A nanobody against the regulatory protein SoxS

The target was the regulatory protein SoxS from Rhodobacterales. The site on it comprised an exposed strand edge, neighbouring loops and helices bearing both hydrophobic and charged side chains. All structures and binding effects described here were computed, not measured.

Target sequence: MLRSRRTLISHIAAIALAGSAGLASAQELTLFMVEQKGCIYCERWHAEVGDAYPKTSEGRAAPLRPIDLRADPPEGVTFARRAVFTPTFILVRDGAEIARLEGYPGEDFFWPLLAEMLTDAGAVLEPGG

Starting nanobody: QVQLQESGGGLVQPGGSLRLSCSASGSIFIFYDMGWYRQALGKQRELVANIIADGSTKYIDSVKGRFTISRDNAKNMVYLQMNSLKPEDTAVYFCNAKRQLIRASDDEYRYWGQGTQVTVSS

This is the structural model for those sequences.
Amino acid sequence: MLRSRRTLISHIAAIALAGSAGLASAQELTLFMVEQKGCIYCERWHAEVGDAYPKTSEGRAAPLRPIDLRADPPEGVTFARRAVFTPTFILVRDGAEIARLEGYPGEDFFWPLLAEMLTDAGAVLEPGG
Amino acid sequence: QVQLQESGGGLVQPGGSLRLSCSASGSIFIFYDMGWYRQALGKQRELVANIIADGSTKYIDSVKGRFTISRDNAKNMVYLQMNSLKPEDTAVYFCNAKRQLIRASDDEYRYWGQGTQVTVSS
Repeated sequence: MLRSRRTLISHIAAIALAGSAGLASAQELTLFMVEQKGCIYCERWHAEVGDAYPKTSEGRAAPLRPIDLRADPPEGVTFARRAVFTPTFILVRDGAEIARLEGYPGEDFFWPLLAEMLTDAGAVLEPGG
Repeated sequence: QVQLQESGGGLVQPGGSLRLSCSASGSIFIFYDMGWYRQALGKQRELVANIIADGSTKYIDSVKGRFTISRDNAKNMVYLQMNSLKPEDTAVYFCNAKRQLIRASDDEYRYWGQGTQVTVSS
């Protein structure tokens, strides 16, 4: 009886905040694009996908971060394998690689492969995005 | 997993032609980059030609203008048309498939056929 408590409201708020922290964690995906000067398929990706990418649910779920092939990964980031050609798209969560797309297979095939990779990582992709 | 089977190798005179075929089974073919590699006796395996899902191709310089790679995504087939063959083209030719999407936990993402011998001699 005495446990009906006002704590009902306070504890729900605390649980909601903890839940929000968990969701914020799941939203920290980055898509690294490993590229280099003179990369024809990198140029093709930029022409076909680049401008649209940040406007899509995929791009919002995993913001793009370009990196040169010869650059070290940023501090706190570990790739599972060295990138050996360009473009390579590396999906990182919490500083660790979870998957990658090696090469650019053209616009029509890039989007389904990216969506599969993001969905495997737990991203919720909104239609029409 | 994809399984690859090459065919069409053989003995041919200089200046002759051969067409290699590679059938792929076991996986979704369009999510693989396909290629032909060759290995001459005493040499390391080298790329000859590559073709990605949208049909874009790449060749090593020594075969440009003589070799043509193509793919039929509906039939899960890759071909290498080899014209104006030279003794230097003598090698075992391997079909290769490489997955485009590689998970950090994946141990295997490249697949090879058993190879087909091409011999160019008089």

Residues are numbered sequentially along each chain, not by an antibody convention, and all mutations are in the binder. Initially, the binder's CDR3 loop paired with the target's strand from Ile98 to Glu102, CDR2 lay near the target's Tyr41, Arg44 and Pro105, and CDR1 touched its Phe109 and Leu113.

The first variant combined I52L and S56E in CDR2 with K98N in CDR3, and was predicted to stick much less tightly than the starting design. Binder Ile52 had rested on target Pro105, Ser56 had hydrogen-bonded to target Arg44, and Lys98 had formed a salt bridge with target Glu102. The variant could not be placed reliably, leaving the cause unclear.

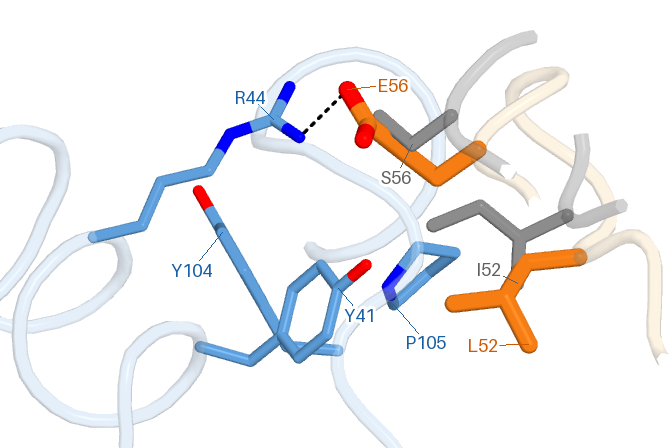
S56E and I52L near target Tyr41, Arg44, Tyr104 and Pro105, with old side chains gray, new ones orange and target residues blue. In every panel, a dashed line is a polar contact in that particular model; the description keeps to bonds found in a majority of the models.

D54F, Q100R and Y109R were examined next, and greatly diminished predicted binding. Binder Phe54 reached target Phe109 but gave up the aspartate's salt bridge to target Arg44. Binder Arg100 kept the backbone pairing with target Glu102 but left target Leu113, a hydrophobic neighbour probably ill suited to a charge. Binder Arg109 found no lasting partner.

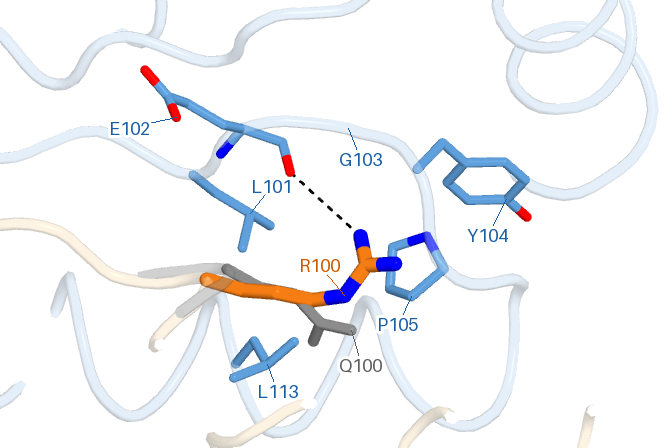
Q100R beside target Glu102, Pro105 and Leu113.

With I30G in CDR1 and Q100I in CDR3, predicted affinity improved over the starting design. Binder Ile100 retained the backbone pairing and lay against both Pro105 and Leu113 of the target, so a nonpolar side chain plausibly suited this pocket better than glutamine. Binder Gly30 largely withdrew from target Phe109, which binder Phe29 now met. Although the salt bridge from binder Lys98 disappeared, this became the best design so far.

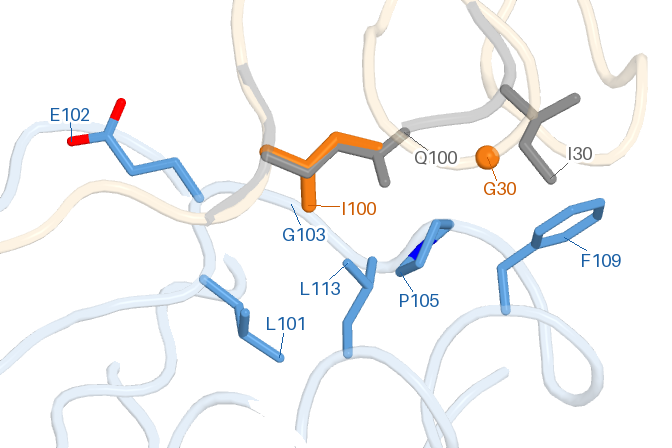
Q100I and I30G with target Pro105, Phe109 and Leu113.

Taken as a whole, the D54S and A104P variant was expected to bind less tightly than the best design so far. Binder Ser54 lost the salt bridge to target Arg44 and the surrounding packing. Binder Pro104, lacking an amide hydrogen, forfeited the backbone bond to target Ile98, which probably loosened the strand pairing.

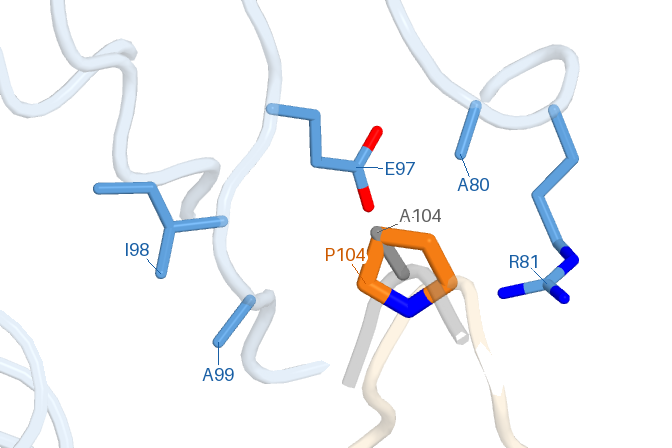
A104P near target Ala80, Glu97 and Ile98.

L101R and A104S, both in CDR3, strongly disfavored binding in the prediction. Binder Leu101 had nestled against the target's Leu101, Glu116 and Met117, and binder Ala104 against its Glu97 and Ile98. No dependable arrangement emerged, though forcing a charge into the leucine's largely hydrophobic seat could have been costly.

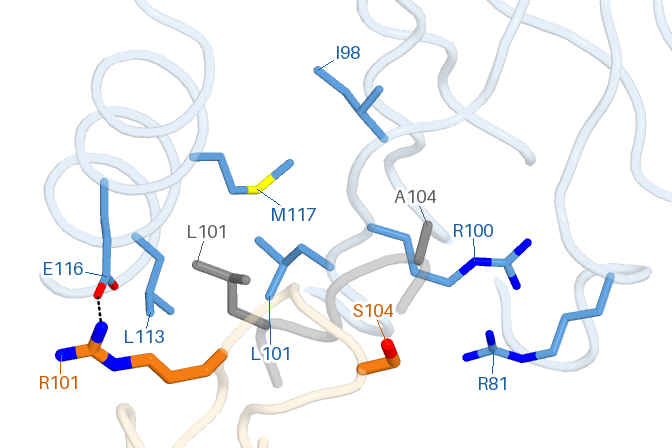
L101R and A104S with target Ile98, Leu101, Glu116 and Met117.

Put simply, I100L with D106N made the binder stick less tightly in the model. Binder Leu100 kept the isoleucine's partners, while Asn106 lost a hydrogen bond to target Arg81. CDR2 also relinquished contacts with the target's Pro105 and Phe109, suggesting that a change in branching or charge had shifted the fit.

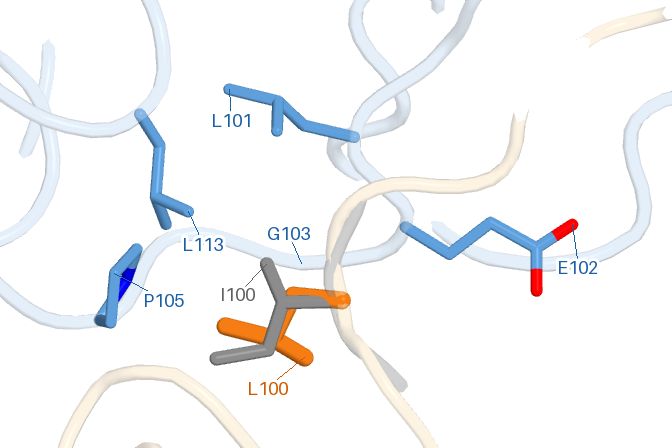
I100L among target Glu102, Pro105 and Leu113.

When S56V, I100R and A104L were examined together, computed binding fell sharply. Binder Val56 lost the hydrogen bond to target Arg44 and only grazed target Tyr41. Arginine at binder position 100 again failed to engage target Leu113, and binder Leu104, though larger than alanine, no longer touched target Glu97.

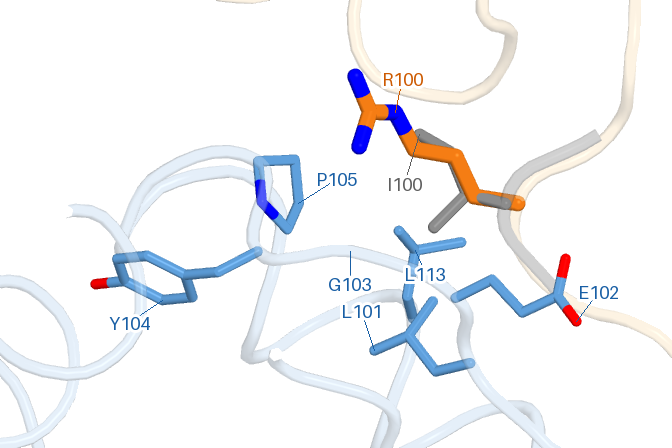
I100R near target Glu102, Pro105 and Leu113.

With T57N and Y109H, predicted affinity stayed about level, and the best design so far was retained. Binder position 57 merely brushed target Tyr41 either way. Binder His109 gave up the tyrosine's contact with target Arg81, and binder Arg110 lost its salt bridge to target Glu102, so these interactions appeared dispensable.

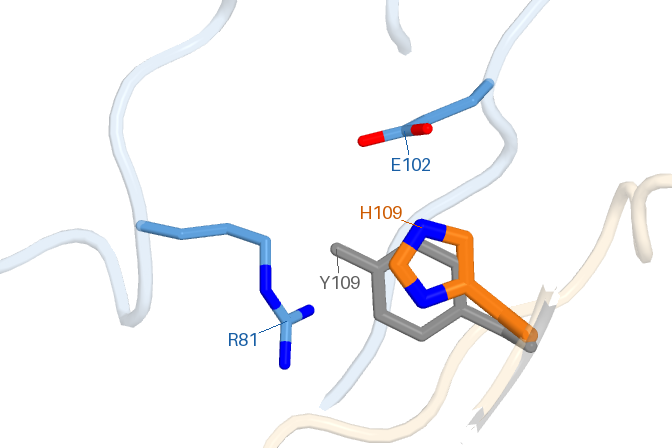
Y109H near target Arg81 and Glu102.

The variant carrying I100P, L101F and R103S was expected to bind far less tightly. These mutations removed the amide hydrogen at binder position 100, enlarged its neighbour and deleted the arginine that had formed salt bridges with target Glu116 and Asp120. Without a trustworthy model of the complex, their effects could not be separated.

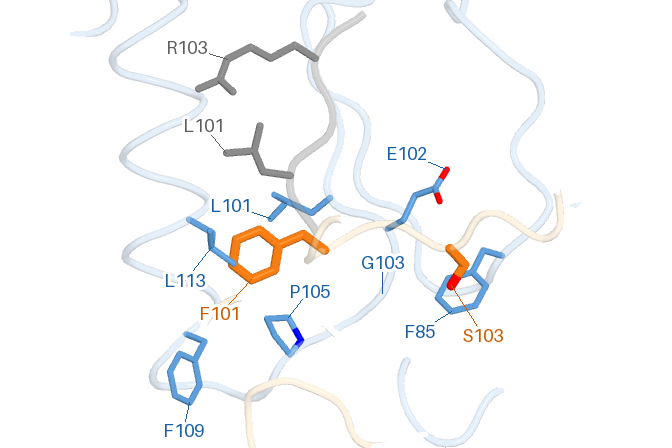
L101F and R103S, laid onto the earlier design's pose, with target Leu101, Phe109 and Leu113.

Together, D54A, I100P and A104P heavily disfavored predicted binding. Binder Ala54 could not pair with the charge of target Arg44. Binder Pro100 kept a backbone bond to target Glu102 but lost the packing on target Pro105 and Leu113, while binder Pro104 again lacked the bond to target Ile98. Proline seemed a poor fit along this strand.

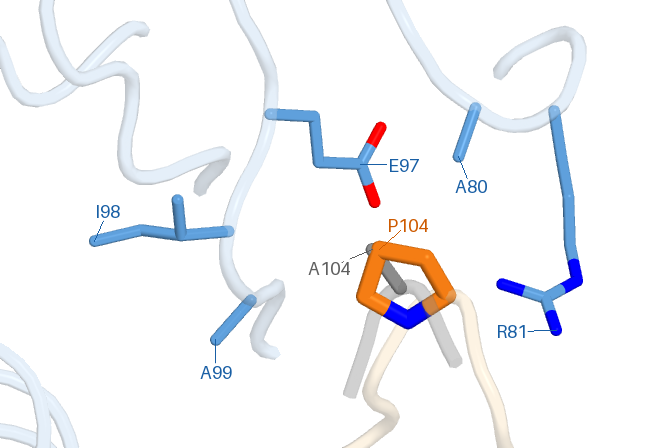
A104P beside target Ala80, Arg81, Glu97 and Ile98.

G30W with S56L made the binder stick less tightly, according to the prediction. Binder Trp30 gained contact with target Phe109, and binder Leu56 lay against target Tyr41 and Arg44 without the serine's hydrogen bond. The added bulk may have failed to repay that loss.

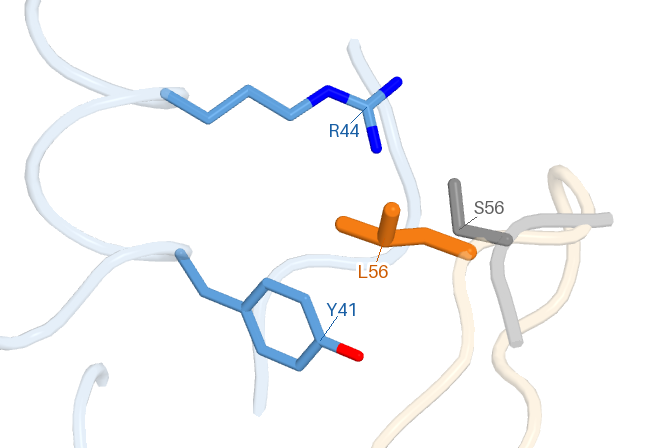
S56L next to target Tyr41 and Arg44.

G55W and S56Y in CDR2 were examined with S105G in CDR3, and enhanced predicted binding. Where glycine had made no stable contact, binder Trp55 spread across the target's Tyr41, Arg44, Tyr104 and Pro105. Binder Tyr56 stayed on target Tyr41 and hydrogen-bonded to the backbone of target Thr86, while binder position 105 remained unengaged. Broad rings probably suited this aromatic and proline surface, enough to offset losing the salt bridge from binder Asp54. Binder Lys98 regained its salt bridge, and this became the best design so far.

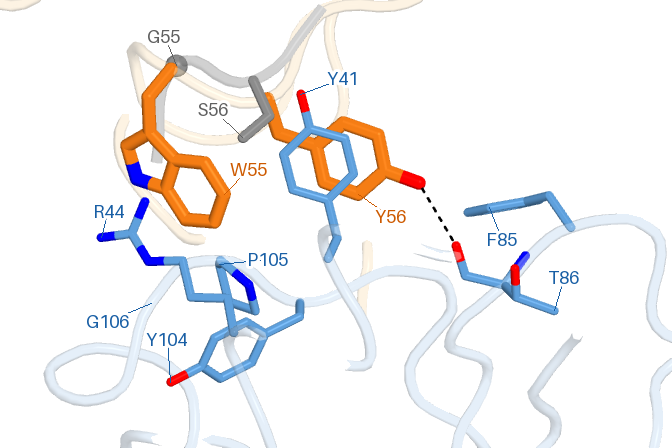
S56Y and G55W, with the old binder laid onto the new pose, among target Tyr41, Arg44, Thr86, Tyr104 and Pro105.

After I28N and D33N in CDR1 and A53S in CDR2, predicted affinity rose, and these mutations were carried forward. None of the new side chains made substantial contact, so the gain had no direct explanation. The loops may have settled differently, since binder Phe31 now reached target Pro112, Trp55 reached target Gly106, and Tyr56 reached target Gly103.

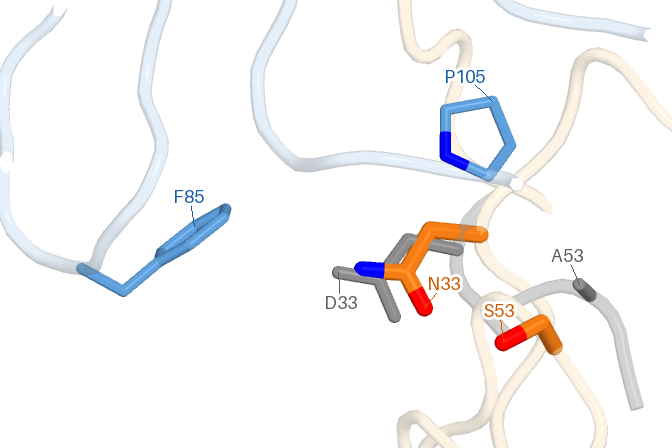
A53S and D33N near target Phe85 and Pro105.

As a set, F31H, Y56I and I100L were expected to bind much less tightly than the best design so far. Binder His31 lost target Pro112, and binder Leu100 lost target Leu101. Binder Ile56 could not reproduce the bond to target Thr86, and neighbouring Trp55 slipped off target Tyr104 and Pro105, suggesting that the CDR2 rings had supported each other.

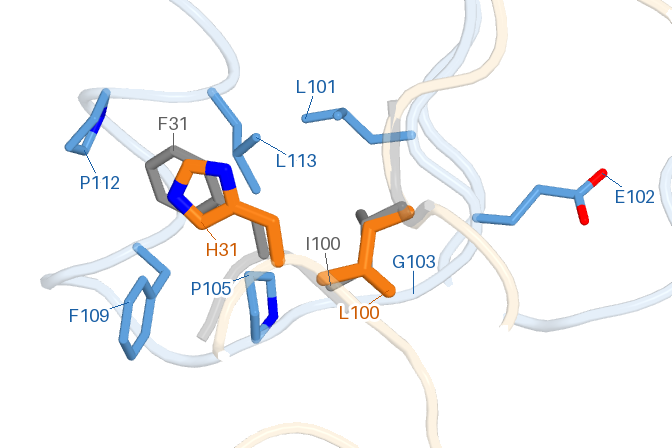
I100L and F31H with target Leu101, Phe109, Pro112 and Leu113.

K98R, L101Q and A104V within CDR3 markedly disfavored computed binding. Binder Arg98 kept the salt bridge to target Glu102 but came close to the like charge of target Arg81. Binder Gln101 lost target Glu116 and set a polar group against target Leu101 and Met117. Binder Val104 preserved the alanine's contacts, making the other mutations likelier causes.

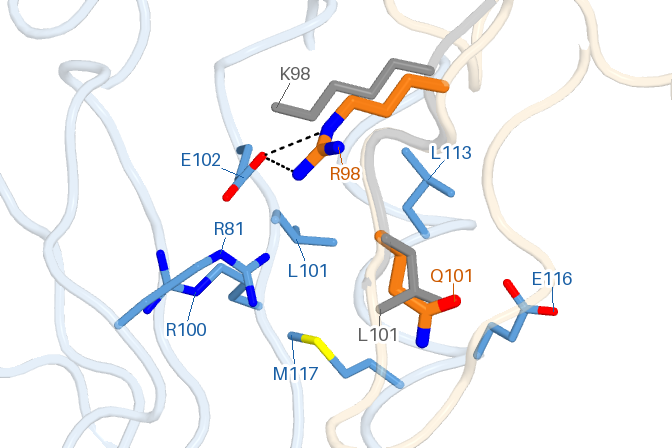
L101Q and K98R with target Arg81, Leu101, Glu102 and Met117.

The best design overall carried I28N, I30G, D33N, A53S, G55W, S56Y, Q100I and S105G. It had a confidently modelled interface and was predicted to bind far better than the starting nanobody.

Final sequence: QVQLQESGGGLVQPGGSLRLSCSASGSNFGFYNMGWYRQALGKQRELVANIISDWYTKYIDSVKGRFTISRDNAKNMVYLQMNSLKPEDTAVYFCNAKRILIRAGDDEYRYWGQGTQVTVSS

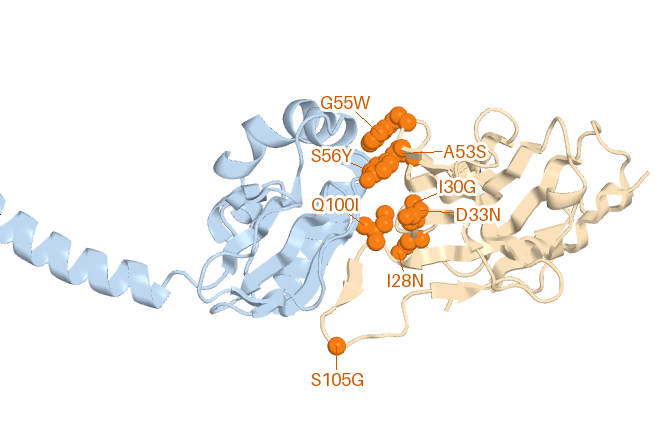
The final complex, with the target pale blue, the binder pale orange and side chains that differ from the start as orange spheres.

Because mutations always came in groups, lessons about single positions remain inferences. The predictions favored a CDR3 whose backbone at positions 100, 102 and 104 paired with the target's Glu102, Arg100 and Ile98. They favored binder Ile100 and Leu101 against the hydrophobic surface of target Leu101, Pro105, Leu113 and Met117, with a small alanine at binder position 104. Binder Arg103 met the acidic target Glu116 and Asp120, and binder Lys98 met target Glu102, although that bridge alone did not track the outcomes.

Beside this strand, the predictions favored aromatic side chains: binder Trp55 and Tyr56 around target Tyr41 and Tyr104, and binder Phe31 on target Phe109, Pro112 and Leu113. They disfavored variants with proline in the paired strand, arginine or leucine at binder position 100, polar or charged residues at 101, or aliphatic side chains at 56.